# Fitting a nanobody to a helical face of an A/B barrel protein

A helix that displays charged and oily side chains side by side poses an awkward chemical problem. A binder gains by covering the oily parts, but any charge it buries along the way loses its water and needs a new partner. Our target, a stress-response A/B barrel domain-containing protein from Sphingomonadaceae, offers just such a surface. All structures and binding effects here are computed predictions, not measurements.

The target sequence: MAVVAALGSSIIAGRAIAAGSGGRKQMVHHVFFWMKTPGRWTDVDKLIAGLETLRAIPEIRELRIGVPADTENRSVVDGSYGVSELMVFDTVEDQRRYQDHPIHKRFVESCGELWDRVVVYDSIDV

The starting binder, a 122-residue nanobody: QVQLVESGGGSAQPGGSLRLSCAVSGSGFIIYEVGWFRQAPGKQRELVARIFAFTGRINYADSVKGRFTISRDNGWNTVYLQSNSLKPEDSAVYYCNVESLSPGTLDESDYWGQGTQVTVSS

Co-folded model of the target and the binder:
């Protein structure tokens, strides 16, 4: 059948590797949270727990949750945020569906009092 | 629901040691904070030690710092309090506590065990 070794790459591409290759450009939704009360560690862990609930939203291809890493203190490193969220979506439209998803709205409603400022960097693959 | 069962309490001489355990079971919750509290007769319940589940930070009450160590197993199925250099003022009922979020509603809940008695002779 379409096992596909034939076209050099196309035979191999008959395996499902073609997904994610061939010009599909994903987007990264990268969010940084500054906590309303920075020294209150309960708030940090609660925000992280809330972010974990977002994994149930089907449009999210990847979710990484972090805190500032203990790397060398350099002027180009902004370690002043409390929590970071990195998400990957297949399309900009999928990110919009995530934004409108009931689970996301509940997260904002329940955890929004924990942060003071949010900065978002949305990028598309080149 | 979360269920918590403490064990390992008992009697000790001054300077002795006890290891308390808290068995954590249940499903449908996200734990973000686990701790040990204690309550002596006629006193209010007070924090002894706490682990923040995601960041791994640990807080100790000043009265136990350097003598008590909170820890957990790899799966968070058991949380421990290693209590060394025990003093009569450490006598109390010790309670395990878990703070959690419900994944569906994001409602906060805290859970408490039944307590285990620690008695240090004077």
């Amino acid at each position: 059948m379409a096992v596909v070794a034939a076209l050099g790459s196309s035979i191999i591409a008959g395996r499902a590797i073609a997904a994610g290759s061939g010009g599909r450009k994903q987007m990264v939704h990268h969010v940084f949270f500054w906590m309303k009360t920075p020294g209150r560690w309960t708030d940090v862990d609660k925000l992280i727990a809330g972010l974990e609930t977002l994994r149930a939203i089907p449009e999210i291809r990847e979710l990484r949750i972090g805190v500032p890493a203990d790397t060398e203190n350099r002027s180009v490193v902004d370690g002043s945020y409390g929590v970071s969220e990195l998400m990957v979506f297949d399309t900009v439209e999928d990110q919009r569906r995530y934004q409108d998803h009931p689970i996301h709205k509940r997260f904002v409603e329940s955890c929004g009092e924990l942060w003071d400022r949010v900065v978002v960097y949305d990028s598309i693959d080149v | 629901q979360v269920q918590l069962v403490e064990s390992g309490g008992g009697s000790a001489q001054p300077g002795g040691s006890l290891r308390l355990s808290c068995a954590v079971s249940g499903s449908g919750f996200i734990i973000y904070e686990v701790g040990w509290f204690r309550q002596a007769p006629g006193k209010q319940r007070e924090l002894v030690a706490r682990i923040f589940a995601f960041t791994g930070r640990i807080n100790y009450a000043d009265s136990v710092k350097g003598r008590f160590t909170i820890s957990r197993d790899n799966g968070w199925n058991t949380v421990y309090l290693q209590s060394n250099s025990l003093k009569p003022e450490d006598s109390a009922v010790y309670y395990c506590n878990v703070e959690s979020l419900s994944p569906g509603t994001l409602d906060e809940s805290d859970y408490w065990g039944q307590g285990t008695q620690v008695t240090v002779s004077s």

Numbering runs sequentially along each chain, without an antibody scheme. Each step makes one replacement in the binder and compares it with the current lead, the best design so far.

## Where the CDR loops meet the helices

Q: Is A53→I, in CDR2, predicted to raise, lower or preserve binding?

A: It raises predicted binding and becomes the current lead. Both alanine and isoleucine hydrogen-bond to target D45 through the backbone, so the contacts at this position don't explain the gain. The branched, oily side chain may help hold the loop in shape.

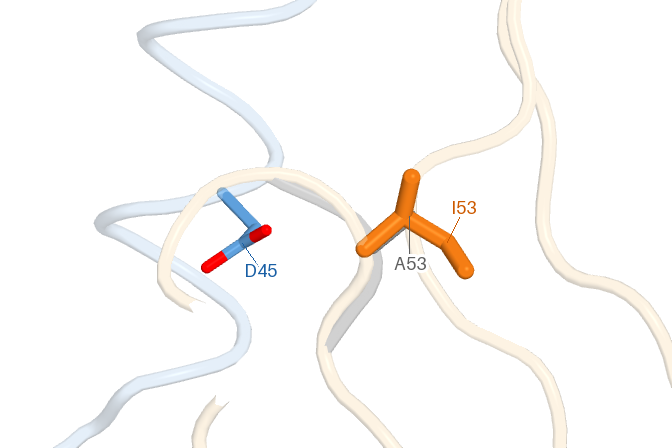
A53→I beside target D45, with the old side chain in gray, the new one in orange and the target in blue. These views use one predicted model apiece and draw its polar contacts as dashes; only those that persist from model to model count as bonds in the text.

Q: Does Y32→F, in CDR1, make a better binder in the model?

A: No, the two are on par, and the lead keeps Y32. Either ring lies against target D45, K46 and A49, although binder I30 loses touch with target T53 in the variant. The tyrosine hydroxyl appears dispensable.

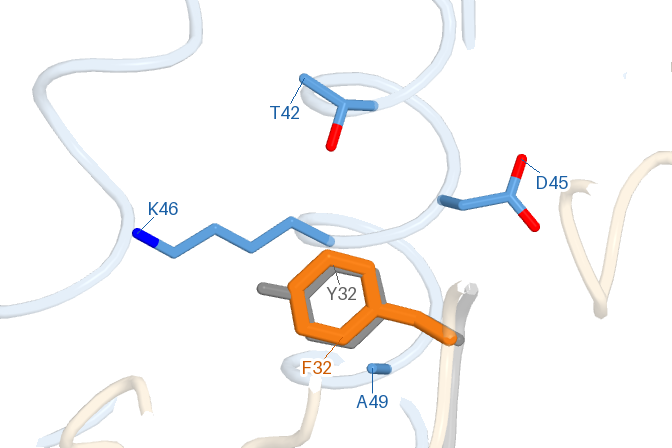
Y32→F with target T42, D45, K46 and A49.

Q: How does G104→A, in CDR3, compare with the lead in predicted affinity?

A: It matches closely and is not adopted. The backbone hydrogen bond to target R106 survives, and the added methyl group seems neither to obstruct it nor to contribute anything.

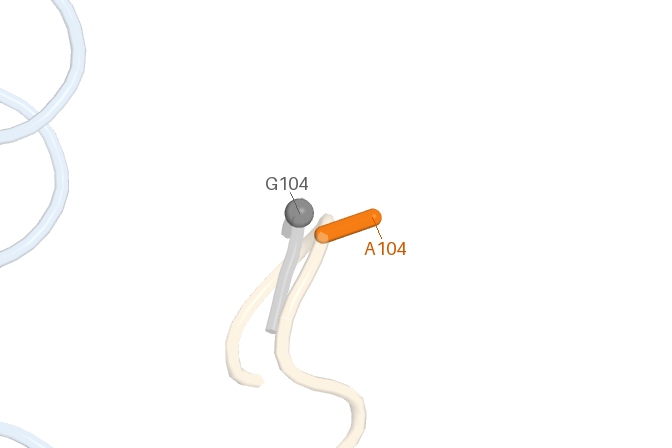
G104→A, with no target residue near enough to be drawn.

## The helix face and its CDR3 edge

Q: What does F54→I, in CDR2, do to predicted binding?

A: It lowers it sharply, so F54 stays. Phenylalanine rests against target D45, I48, A49 and E52 while its backbone hydrogen-bonds to D45. With isoleucine, no reliable bound arrangement emerges. Being hydrophobic is apparently not enough: a short, branched side chain probably cannot cover what the flat ring does.

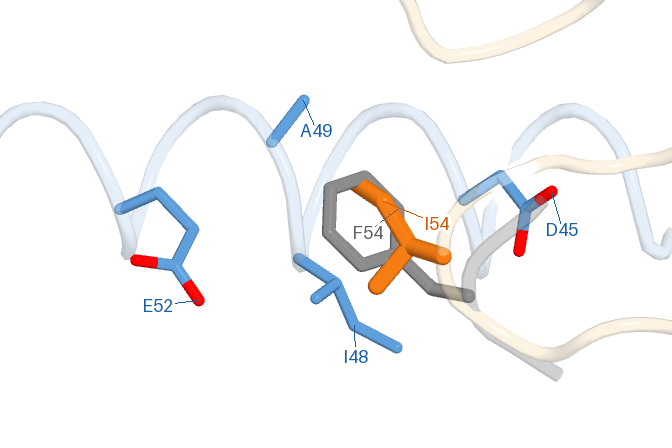
F54→I with target D45, I48, A49 and E52.

Q: Is the I53→D version expected to bind better than the lead?

A: No, it is predicted to be far poorer, and I53 remains. The backbone bond to target D45 persists and binder E33 gains packing against target T42, but binder T55 no longer nestles against D45. A negative charge this near D45 is probably repelled, and the loop also gives up whatever support isoleucine provides.

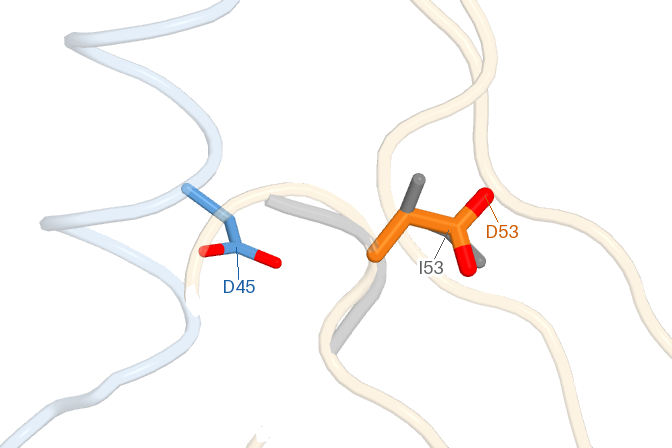
I53→D next to target D45.

Q: Where does L101→W, in CDR3, stand against the lead in modelled affinity?

A: It falls far short and is dropped. Leucine sits against target K46 and A49, whereas tryptophan reaches to target S110 and C111 instead. Binder T55 also loses its packing with target D45. The indole seems too bulky for leucine's place, and its new neighbours do not make up for the old ones.

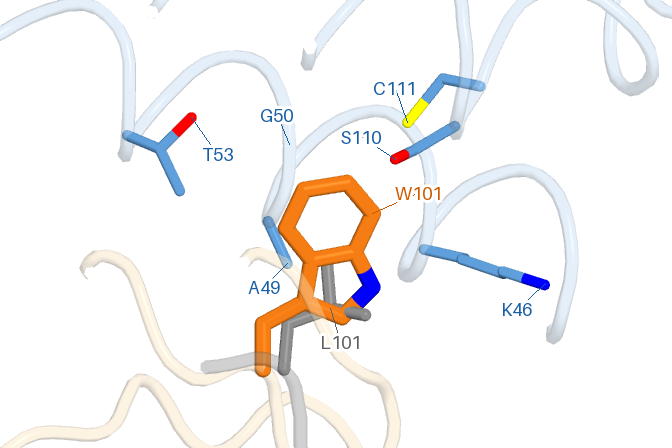
L101→W among target K46, A49, G50, T53, S110 and C111.

Q: Should we expect T105→A, in CDR3, to strengthen, weaken or preserve binding?

A: It preserves predicted binding, leaving the lead unchanged. Threonine and alanine alike only graze target R106 and S110, which suggests that little depends on this side chain.

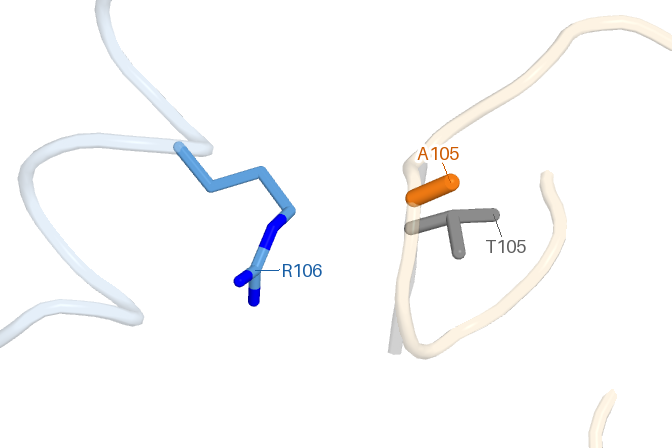
T105→A near target R106.

Q: Does F54→D give a better binder by prediction?

A: No, a much poorer one, and it is set aside. As with isoleucine, the model cannot place the binder with confidence. Aspartate removes the ring that covers target I48 and A49, and would bring a negative charge between the acidic target residues D45 and E52. Since uncharged isoleucine also fares badly, losing the ring may be reason enough.

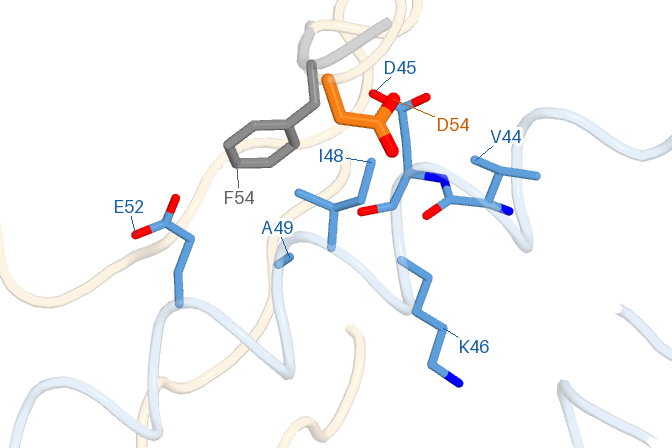
F54→D, overlaid on the earlier design's pose, with target V44, D45, K46, I48, A49 and E52.

Q: How does Y32→T measure up in computed affinity?

A: It falls short, so Y32 stays. Threonine still reaches target D45 but not K46 or A49, and the binder shifts. Binder I30, T55 and L101 lose packing with target T53, D45 and A49, respectively. In exchange, binder E33 settles against target T42 and binder T105 gains a backbone hydrogen bond to target S110. Given that phenylalanine is tolerated, the aromatic ring probably helps seat the binder.

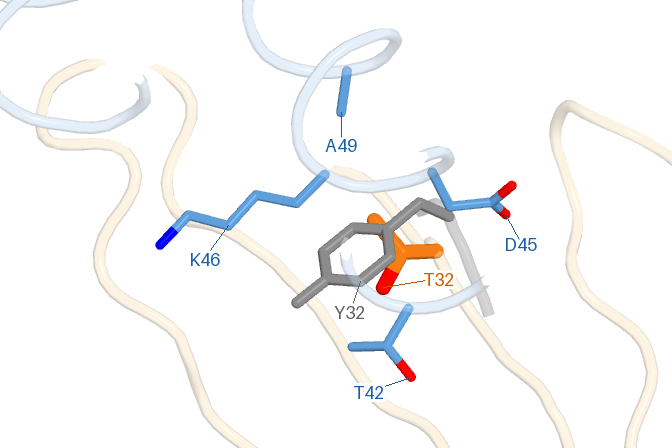
Y32→T with target T42, D45, K46 and A49.

## The patch around target W41 and T42

Q: Does F52→D, in CDR2, raise, lower or preserve modelled binding?

A: It lowers it greatly and is not kept. Phenylalanine leans on target W41, T42 and D45, while the aspartate variant yields no trustworthy pose. The lost ring or the new charge beside D45 could be responsible, and this step alone cannot separate them.

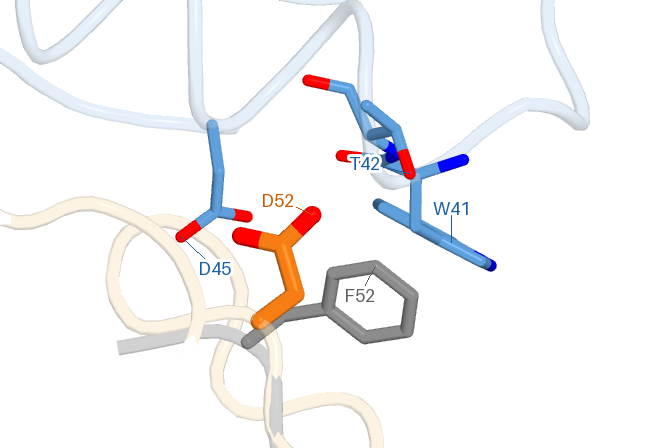
F52→D, laid onto the earlier design's pose, with target W41, T42 and D45.

Q: Is the F52→G variant predicted to be a better binder than the lead?

A: Yes, and it becomes the current lead, carrying I53 with it. Glycine only brushes target W41 and D45, and binder E33 loses its hydrogen bond to target T42, so the contacts don't account for the gain. Perhaps the extra room or backbone freedom lets CDR2 settle better. The ring is evidently dispensable, which points to charge as aspartate's likelier problem.

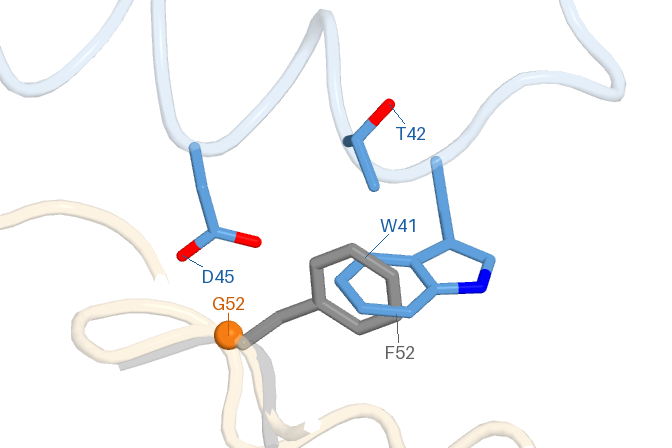
F52→G with target W41, T42 and D45.

Q: How does R57→K, in CDR2, compare in expected affinity?

A: It comes out about level, and R57 is retained. Both long, positively charged side chains lie against target W41. An indole ring is a good partner for either, so arginine's particular head group seems unnecessary.

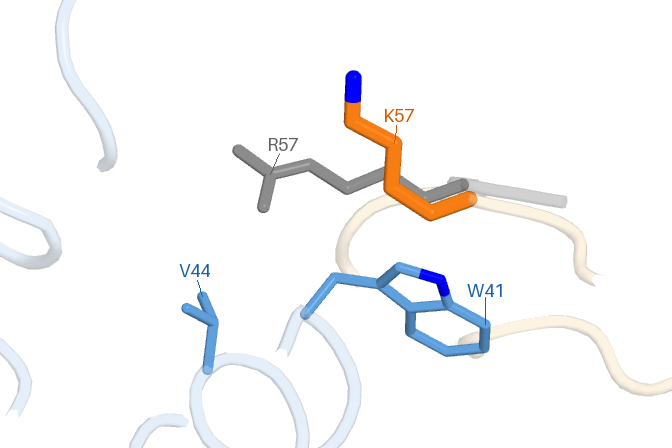
R57→K beside target W41 and V44.

Q: Which way, if any, does I51→E in CDR2 move predicted binding?

A: It leaves it about the same, and the lead keeps I51. Both residues have only glancing contact with target W41. The new charge is probably tolerated because it lies outside the tightly packed interface.

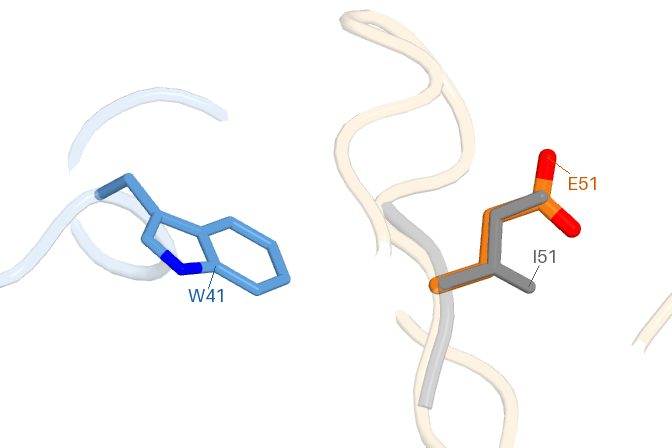
I51→E near target W41.

Q: Does the model rate T55→R, in CDR2, a better binder?

A: No, it rates it far poorer, and T55 stays. Threonine fits against target D45 and hydrogen-bonds to it through both backbone and side chain. Arginine makes a salt bridge with D45, hydrogen-bonds to the backbone of target W41, and touches target V44 and I48. However, binder positions 53, 54 and 55 all lose their backbone bonds to D45, and binder N59 parts from W41. An attractive charge pair apparently cannot repay the loss of that network.

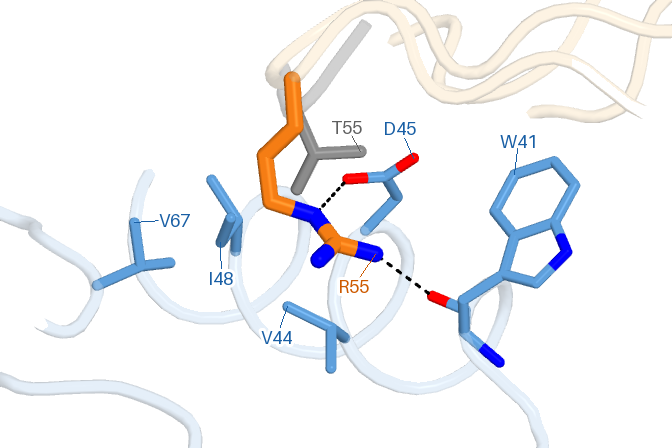
T55→R among target W41, V44, D45, I48 and V67.

Q: How does E33→V, in CDR1, compare with the lead in predicted affinity?

A: It outperforms the lead and takes its place. In the G52 background, glutamate has no hydrogen bond to target T42 and scarcely meets it, whereas valine sits snugly against it. This likely trades a charge without a partner for a compact nonpolar contact.

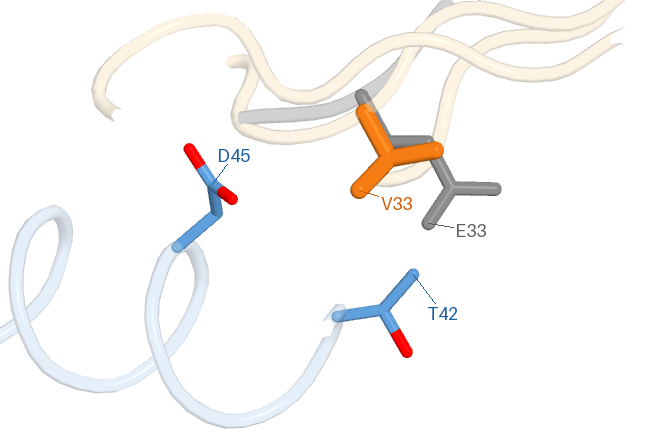
E33→V with target T42 and D45.

## What this surface asks of a binder

The best design combines E33→V + F52→G + A53→I. It is predicted to bind far better than the starting nanobody, with a confidently modelled interface.

Its sequence: QVQLVESGGGSAQPGGSLRLSCAVSGSGFIIYVVGWFRQAPGKQRELVARIGIFTGRINYADSVKGRFTISRDNGWNTVYLQSNSLKPEDSAVYYCNVESLSPGTLDESDYWGQGTQVTVSS

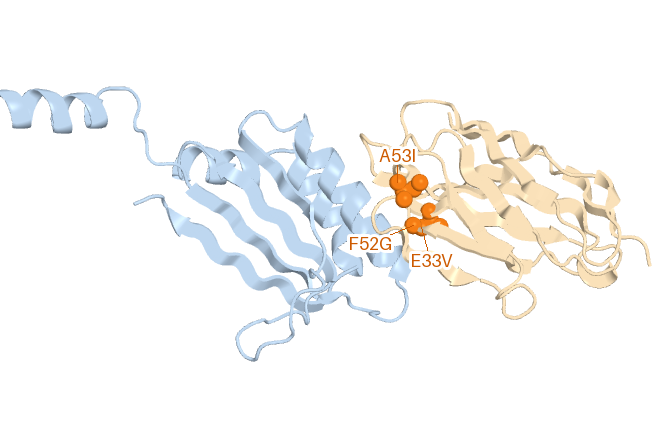
The final complex, with the target in pale blue, the binder in pale orange and side chains that differ from the start as orange spheres.

The predictions favor a CDR2 loop that cradles target D45 with the backbone of binder positions 53 to 55 and the hydroxyl of T55. Around it, they favor hydrophobic isoleucine at binder position 53, phenylalanine at 54 over target I48 and A49, and an aromatic ring at 32 and leucine at 101 against target K46 and A49. Near target W41 and T42, they favor glycine at binder position 52, valine at 33 alongside it, and arginine or lysine at 57.

Binder L106 also contacts target T53, R106, F107 and S110, and binder E108 forms a salt bridge with target K46, though neither is varied here. Binder positions 51, 104 and 105 tolerate the replacements tried.

The predictions argue against aspartate at binder positions 52 to 54, losing the ring at 32 or 54, tryptophan at 101, and arginine at 55, whose salt bridge comes at the expense of the loop's backbone hold on target D45.